# Mutations in an antibody Fv directed against a bacterial RelE/StbE family toxin

Target, a type II toxin-antitoxin mRNA interferase: MWQVLFTEKSEQEIKSSIKKGDISEDDMRVISIWIKQVKKHGPESLGQNSNWNDHALDRQWSGHRASNYSFNGRIIYRVDGKKIIVKVVRITPDHDYS

Starting Fv: VH: EVQLQQSGAELVRPGALVKLSCKASGFTDTRFYIHWVKQRPEQGLEWIGRIYLGNGDTIYDPKFQGKASITADTSSNTAYLQLSSLTSEDTAVYYCARFWSYTIDDLEDYWGQGTSVTVSS VL: DIQMTQSPASLSVSVGETVTITCRASENVGFFFAWYQQKQGKSPQLLVYAANMLADGVPSRFSGSGSGTQYSLKINSLQSEDFGNYYCQHDTERRPSTFGGGTKLEIK

Co-folded model of the target and the binder:
């Protein structure tokens, strides 16, 4: 059974982004779909739907992956055994994930 | 026990008005959309419109503007579909539904059992 | 409004066969695409959401695929309980929801 864990920082980002209007209700639907998909089928299943644009990251994010929840919105995570640890959930249109 | 419960069948005359109800029960969070869907005998599904139970905001398919009026009573978590100036084209089963795309913990759909409306002279 | 063009309108097939139903959206619908099954006299039931996610309790012989404007529902090794009507759907927060015209799946 896969677990999805959010860091304190990523939880704060979601709350802040909802309050600012940077995460819409449709965006939350997509994030919810992502969570259910990886819990049920694991993170490798994200490659079965090209809408995720799931890919490995490099440089300071080496060992992490990103999925799209919107045109500019990203979920950045890493896999540790059967745990998926979500580090970032925010709009990053310039591909700067710091 | 989570369900959408619809009102009973209606037999009405042309030109009359009918108001159908859809009660949401067993939901822990009722901040979602109730959708109304029409299905004529032996035909497909037609989306009529929706209402947000939280604030009463509605959107309609343009084909149903002036025909349908969707309202809600937030104190009883009940949505209503009012159909006016009924004709034989309004003879159909009317469903209420909550679609799968709702919240982080509840991606299930829920459909009422349908309400049959028969418009007969 | 987004138009959903579903094909074929009907299929006559035998138990054990594999079928594919297709749906084309007039615009990119992304994740906001679903498939429903409706048996005669019953309410529709969700089969697939988000293009490829099986709803709870749906047998693994069902699968959804597609992205953008092109989507498919595949049913492997048809069972007798699979006969009925199938509808594709688009639904988002800000636009009218739309259903495809439906596919009637009949026993041959």
């Amino acid at each position: 059974m896969w677990q999805v864990l959010f860091t304190e920082k990523s939880e704060q980002e979601i709350k802040s982004s909802i309050k600012k209007g940077d995460i819409s209700e449709d965006d939350m639907r997509v994030i919810s779909i992502w969570i259910k998909q990886v819990k049920k089928h694991g993170p490798e299943s994200l490659g079965q739907n090209s809408n995720w644009n799931d890919h490995a990251l490099d440089r300071q994010w080496s060992g992490h992956r990103a999925s799209n929840y919107s045109f500019n919105g990203r979920i950045i995570y890493r896999v540790d055994g059967k745990k998926i640890i979500v580090k970032v959930v925010r709009i990053t249109p310039d591909h700067d994930y710091s | 026990e989570v369900q959408l419960q619809q009102s009973g069948a209606e037999l009405v005359r042309p030109g009359a008005l009918v108001k159908l109800s859809c009660k949401a029960s067993g939901f822990t969070d009722t901040r979602f959309y109730i959708h109304w869907v029409k299905q004529r005998p032996e035909q497909g599904l037609e989306w009529i419109g929706r209402i947000y139970l939280g604030n009463g905001d509605t959107i309609y398919d343009p084909k149903f503007q002036g025909k349908a009026s969707i309202t809600a009573d937030t104190s009883s978590n009940t949505a209503y579909l009012q159909l006016s100036s009924l004709t034989s084209e309004d003879t159909a089963v009317y469903y209420c539904a909550r679609f799968w795309s709702y919240t982080i913990d509840d991606l299930e759909d829920y459909w009422g059992q349908g309400t049959s409306v028969t418009v007969s002279s | 409004d987004i138009q959903m063009t579903q094909s074929p309108a009907s299929l006559s097939v035998s138990v054990g066969e594999t079928v594919t139903i297709t749906c084309r959206a007039s615009e990119n619908v992304g994740f906001f695409f679903a498939w429903y099954q409706q048996k005669q006299g019953k309410s529709p039931q969700l089969l697939v959401y988000a293009a490829n996610m099986l709803a709870d309790g749906v047998p693994s012989r069902f699968s959804g695929s597609g992205s953008g404007t092109q989507y498919s529902l595949k049913i492997n090794s048809l069972q007798s309980e699979d006969f009925g009507n199938y509808y594709c759907q688009h639904d988002t927060e800000r636009r009218p929801s739309t259903f495809g015209g439906g596919t009637k799946l009949e026993i041959k």

The site is largely helical. The light chain faces acidic target E25 and D26, basic R29, and a patch formed by V30, N51 and W52. Both chains meet target I33 and K36. Numbering is sequential along each chain, and residues without a chain label belong to the target. All structures and binding effects are computed, not measured.

1. Heavy-chain Y52F + light-chain F31Q. The CDR-H2 tyrosine grazes target E25, while the CDR-L1 phenylalanine packs against V30, N51 and W52. The prediction is a regression from the starting design, which is retained. Heavy-chain F52 makes no steady contact, and light-chain Q31 only brushes V30 and I33. A flexible amide probably covers this partly hydrophobic patch less well than a ring.

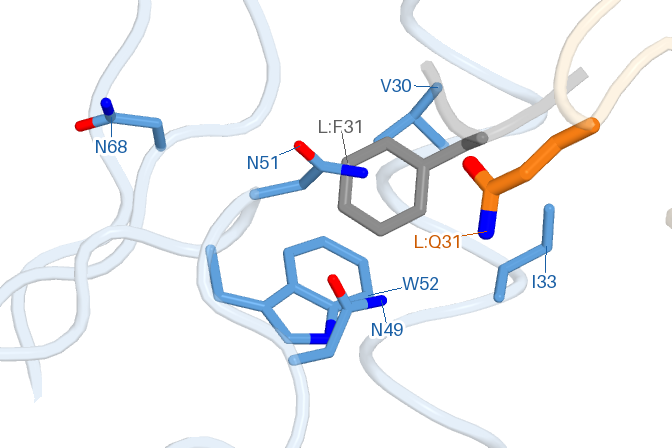
Light-chain F31Q near target V30, N51 and W52, with the old side chain gray, the new one orange and target residues blue. Each close-up shows one of several predicted models, with close polar atoms joined by dashes; the description keeps to bonds found in a majority of the models.

2. Heavy-chain Y52K + L107F. The tyrosine again starts at the edge of target E25, and the CDR-H3 leucine rests on K36. Predicted affinity rises above the starting design, and both mutations are kept. Heavy-chain K52 forms a salt bridge with E25, and heavy-chain F107 spreads across S32, I33 and K36. Charge pairing and broader packing may both contribute.

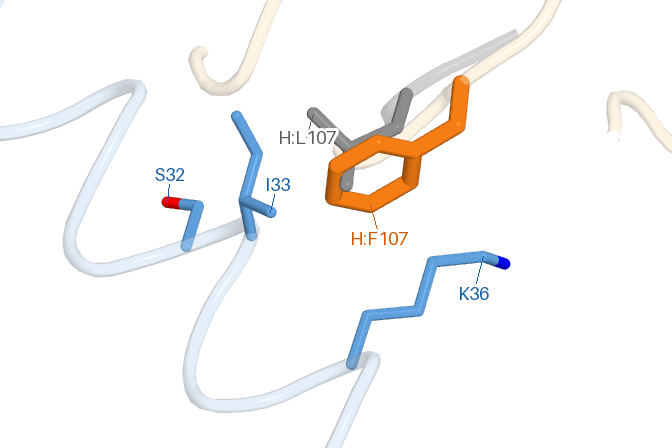
Heavy-chain L107F beside target S32, I33 and K36.

3. Heavy-chain Y33R + D105G + light-chain E93Y. The CDR-H1 tyrosine hydrogen-bonds to target E25, the aspartate has no steady partner, and the CDR-L3 glutamate lies against like-charged E25 and D26. With these installed, the Fv is predicted to surpass the best design so far, and all are carried forward. Heavy-chain R33 forms a salt bridge with E25, while heavy-chain G105 makes no steady contact. Light-chain Y93 preserves the packing on E25, D26 and R29 and a backbone hydrogen bond to D26, probably with less repulsion.

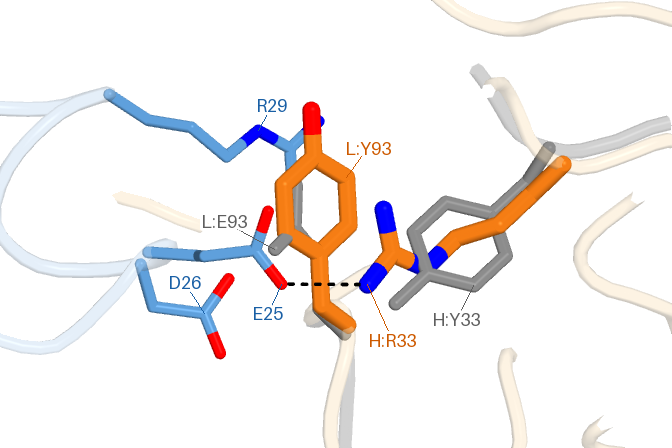
Light-chain E93Y and heavy-chain Y33R around target E25, D26 and R29.

4. Heavy-chain S101E + E108N + light-chain T92S + R94S. Neither CDR-H3 residue touches the target steadily; the CDR-L3 pair skims target D26, and the threonine also R29. The computed result is an improvement, and this becomes the best design so far. Heavy-chain E101 now grazes R29, heavy-chain N108 has no steady partner, and the serines remain peripheral. These contacts do not explain the gain.

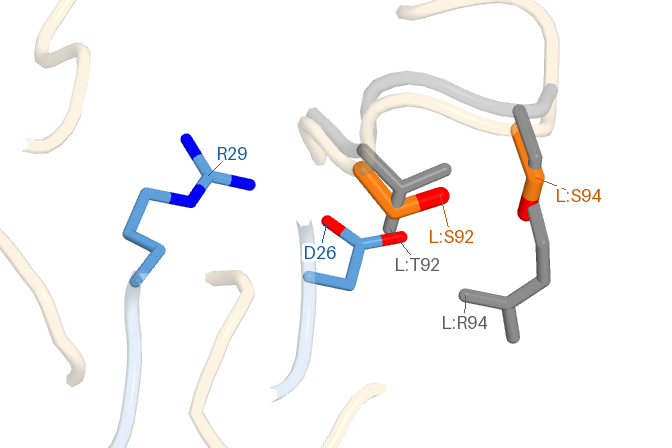
Light-chain T92S and R94S near target D26 and R29.

5. Heavy-chain R33F + light-chain F31P. The arginine pairs with target E25, and the phenylalanine covers V30, N51 and W52. Modelled affinity sinks far below the best design so far, and the variant is dropped. Heavy-chain F33 hardly reaches E25, and light-chain P31 only skims V30 and N51. Losing both a salt bridge and aromatic packing is the likely cause.

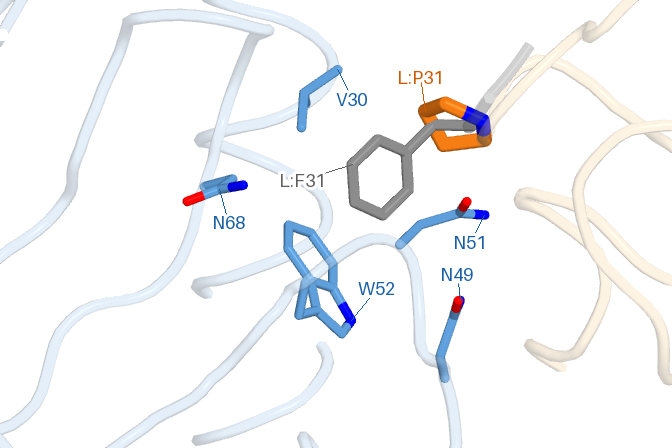
Light-chain F31P near target V30, N51 and W52.

6. Heavy-chain R33Y + D106E + light-chain Y93I. The arginine bridges to target E25, the CDR-H3 aspartate grazes K36, and the tyrosine lies on E25, D26 and R29. The resulting Fv is expected to be an inferior binder and is not kept. Light-chain I93 retains the tyrosine's contacts, while heavy-chain E106 has no steady partner. Heavy-chain Y33 offers E25 a neutral hydrogen bond, and heavy-chain Y102 loses its own. Weaker pairing with E25 may be responsible.

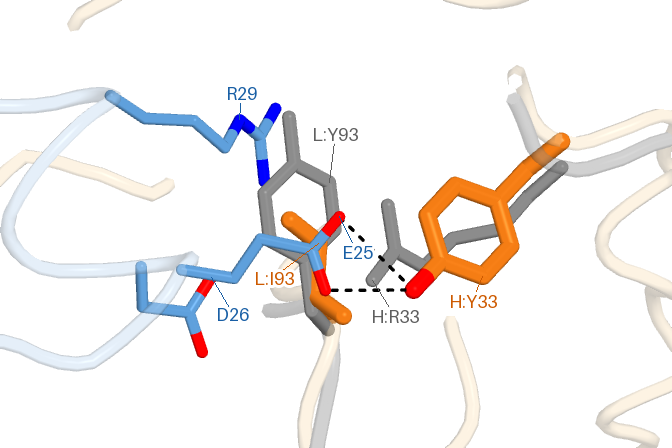
Light-chain Y93I and heavy-chain R33Y around target E25, D26 and R29.

7. Heavy-chain R33K + Y102W + light-chain F31Y. The arginine and CDR-H3 tyrosine both bond to target E25, the latter also packing on M28 and R29; the phenylalanine covers V30, N51 and W52. The prediction is a large regression, so none is kept. Heavy-chain K33 maintains the salt bridge, but heavy-chain W102 leaves E25. Light-chain Y31 adds hydrogen bonds to the backbone of N51 and W52, while heavy-chain W100 and light-chain Y49 lose I33. The new bonds apparently cannot offset these losses.

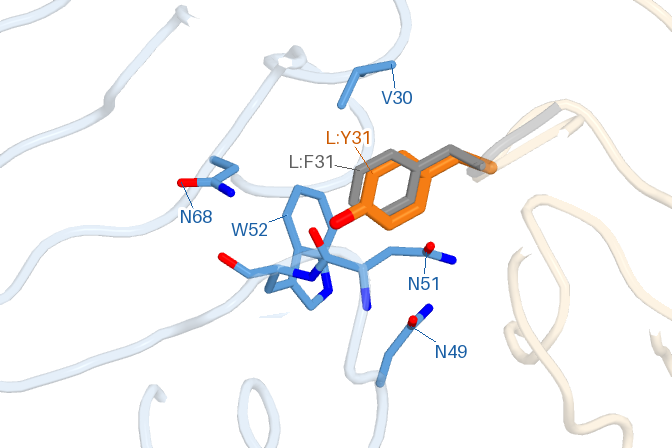
Light-chain F31Y beside target V30, N49, N51 and W52.

8. Heavy-chain F107M + light-chain Y93H + S94G. The phenylalanine spans target S32, I33 and K36, the tyrosine spans E25, D26 and R29, and the serine brushes D26. Predicted affinity falls far below the best design so far, which stands. Heavy-chain M107 keeps only S32, light-chain H93 gives up E25, and light-chain G94 stays marginal. Heavy-chain Y102 also loses its bond to E25. Thinner coverage of the helical face probably contributes.

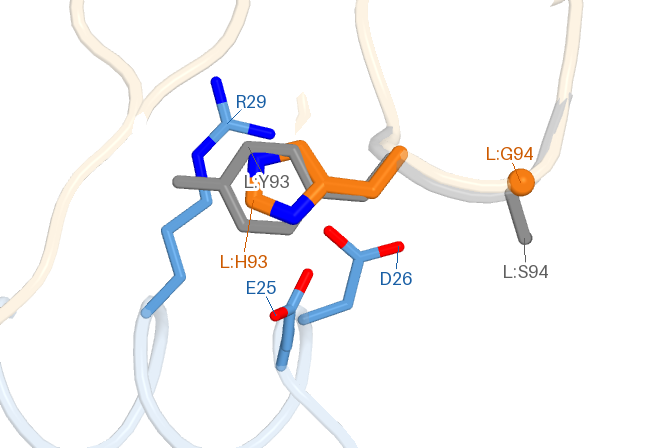
Light-chain Y93H and S94G near target E25, D26 and R29.

9. Heavy-chain W100E + light-chain N52G + S94N. The CDR-H3 tryptophan packs on target R29 and I33, with a backbone hydrogen bond to R29. The CDR-L2 asparagine hydrogen-bonds to N49, and the serine brushes D26. With these mutations, the Fv is predicted to bind far more weakly and is set aside. Heavy-chain E100 bridges to R29 but abandons I33, and light-chain G52 scarcely meets N49. Light-chain N94 bonds to E25, while heavy-chain R33 and Y102 lose it. The added charge pair seems a poor exchange.

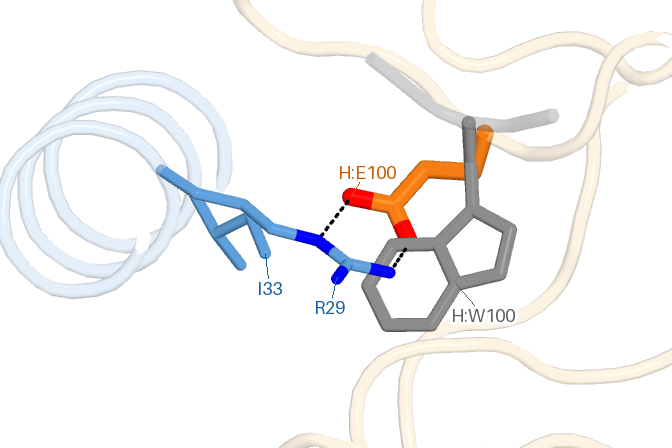
Heavy-chain W100E beside target R29 and I33.

10. Heavy-chain W100E + F107V. Both rings pack on target I33, the tryptophan also reaching R29 and the phenylalanine S32 and K36. The computed outcome is a regression, leaving the best design so far unchanged. Heavy-chain E100 again pairs with R29, and heavy-chain V107 touches only K36. Light-chain Y49 also leaves I33, so uncovering this hydrophobic side chain is a plausible cost.

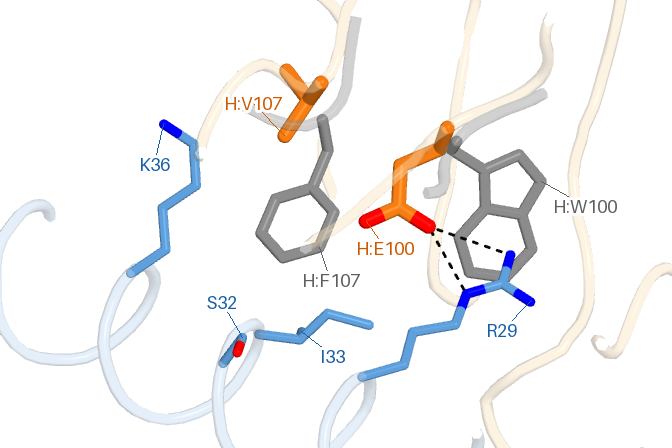
Heavy-chain F107V and W100E along target R29, S32, I33 and K36.

11. Heavy-chain Y102R + G105S + light-chain F31Y + D91L. The tyrosine bonds to target E25, and the glycine now has a backbone hydrogen bond to K36. The phenylalanine covers V30, N51 and W52, and the CDR-L3 aspartate forms a salt bridge with R29. Expected affinity drops far below the best design so far, and the variant is discarded. Heavy-chain R102 leaves E25, heavy-chain S105 loses K36, and light-chain L91 meets R29 without a matching charge. These losses probably outweigh the bonds from light-chain Y31 to the target backbone.

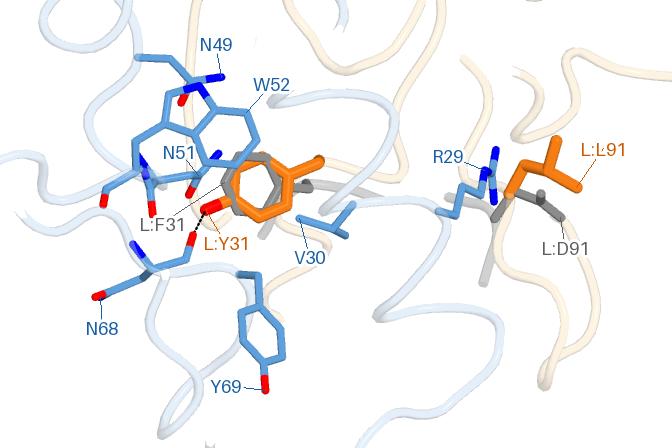
Light-chain F31Y and D91L near target R29, V30, N51 and W52.

12. Heavy-chain G105R + F107G + light-chain G30L + F31W. The CDR-H3 pair contacts target K36, the phenylalanine also S32 and I33. In CDR-L1, the glycine grazes N51 and the phenylalanine covers V30, N51 and W52. This Fv is modelled as an inferior binder and is not retained. Light-chain L30 gains a backbone hydrogen bond to N51, and light-chain W31 extends to N68 and Y69. However, CDR-L2 loses its bonds to N49 and both new heavy-chain residues only skim K36, which may explain the decline.

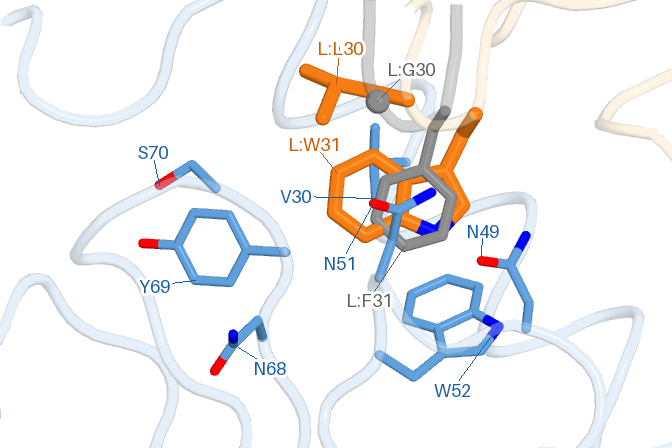
Light-chain F31W and G30L near target V30, N51, W52, N68 and Y69.

13. Light-chain G30N + F32K + S92Y. The glycine grazes target N51, the CDR-L1 phenylalanine packs on D26, R29 and V30, and the serine brushes D26 and R29. A large regression is predicted, and the best design so far stands. Light-chain N30 remains marginal, while light-chain K32 and Y92 pack only on D26. The lysine forms no salt bridge and probably suits R29 and V30 less well than the ring.

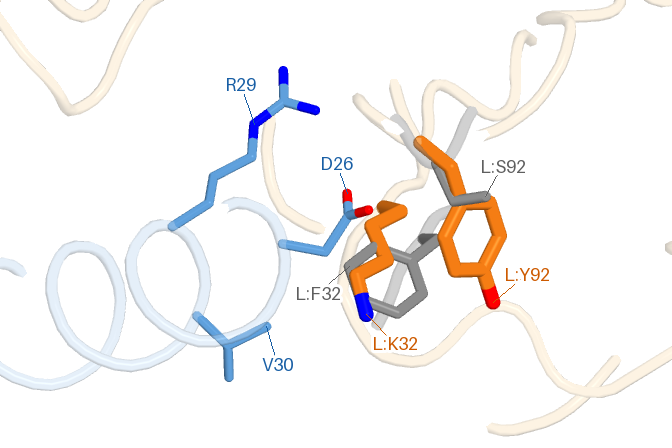
Light-chain F32K and S92Y beside target D26, R29 and V30.

14. Heavy-chain Y102T + light-chain N52Y + M53W + S94R. The tyrosine covers target E25, M28 and R29, the asparagine bonds to N49, the CDR-L2 methionine rests on Q37, and the serine brushes D26. Computed affinity falls below the best design so far, so these are dropped. Light-chain Y52 trades its bond to N49 for one to Q37, light-chain W53 spreads from I33 to H41, and light-chain R94 makes a backbone bond to D26. Heavy-chain T102 keeps only R29, and light-chain D56 loses its salt bridge to K36. Wider coverage apparently does not compensate.

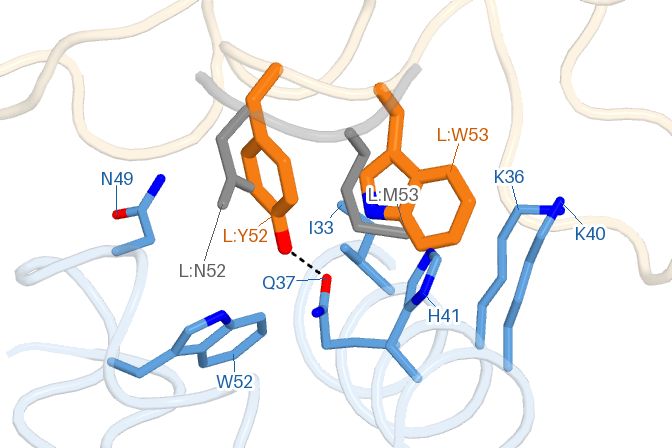
Light-chain M53W and N52Y near target I33, K36, Q37, K40, H41 and N49.

15. Heavy-chain R33L + D106P + light-chain F31Y + S92T. The arginine pairs with target E25, the aspartate grazes K36, the phenylalanine covers V30, N51 and W52, and the serine skims D26 and R29. With these installed, the Fv is predicted to be a far inferior binder and is not kept. Light-chain Y31 again bonds to the target backbone, and light-chain T92 packs on D26. Heavy-chain P106 has no steady contact, heavy-chain L33 and Y102 make no bond to E25, and heavy-chain W100 loses R29. Disruption around E25 and R29 is the likely cost.

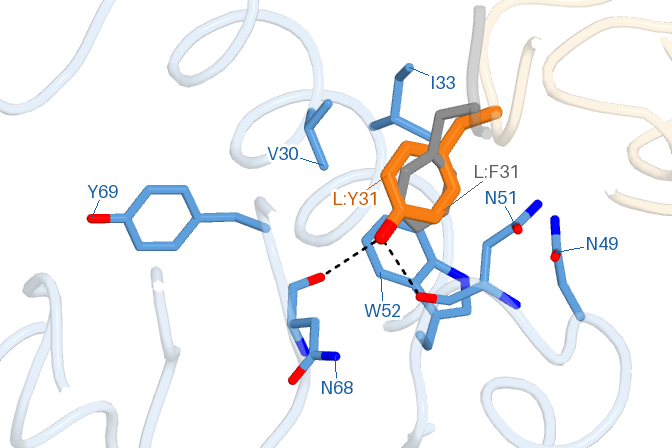
Light-chain F31Y beside target V30, N51, W52 and N68.

The best design overall is variant 4, predicted to bind far better than the start through a confidently modelled interface. It carries heavy-chain Y33R + Y52K + S101E + D105G + L107F + E108N and light-chain T92S + E93Y + R94S.

Final Fv: VH: EVQLQQSGAELVRPGALVKLSCKASGFTDTRFRIHWVKQRPEQGLEWIGRIKLGNGDTIYDPKFQGKASITADTSSNTAYLQLSSLTSEDTAVYYCARFWEYTIGDFNDYWGQGTSVTVSS VL: DIQMTQSPASLSVSVGETVTITCRASENVGFFFAWYQQKQGKSPQLLVYAANMLADGVPSRFSGSGSGTQYSLKINSLQSEDFGNYYCQHDSYSRPSTFGGGTKLEIK

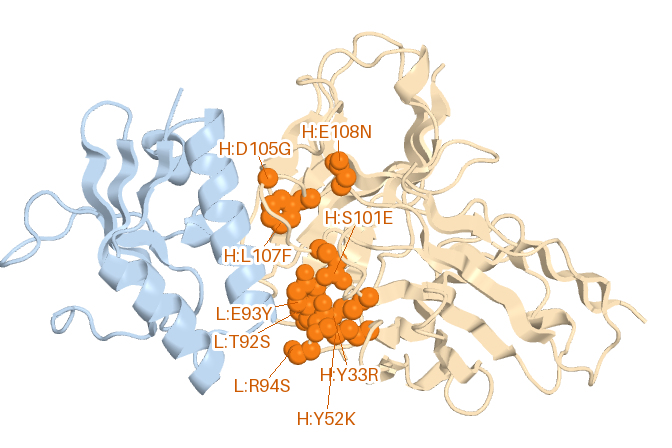
The final complex, with the target pale blue, the binder pale orange and side chains that differ from the start as orange spheres.

Because mutations always come in groups, individual preferences are inferred. The predictions favor positive charge at target E25, from heavy-chain R33 and K52, supported by the hydrogen bond from heavy-chain Y102. They also favor a neutral residue such as light-chain Y93 beside E25 and D26. The best design pairs target R29 and K36 with acidic light-chain D91 and D56, and bonds to N49 through light-chain N52.

Aromatic side chains supply most of the favored packing: heavy-chain W100 and F107 over target I33, light-chain F32 over R29 and V30, and light-chain F31 over V30, N51 and W52. Every variant replacing light-chain F31 is predicted to bind worse, even with tyrosine or tryptophan. The predictions argue against shrinking these rings, exchanging them for charges, or gaining peripheral contacts at the expense of E25 and I33.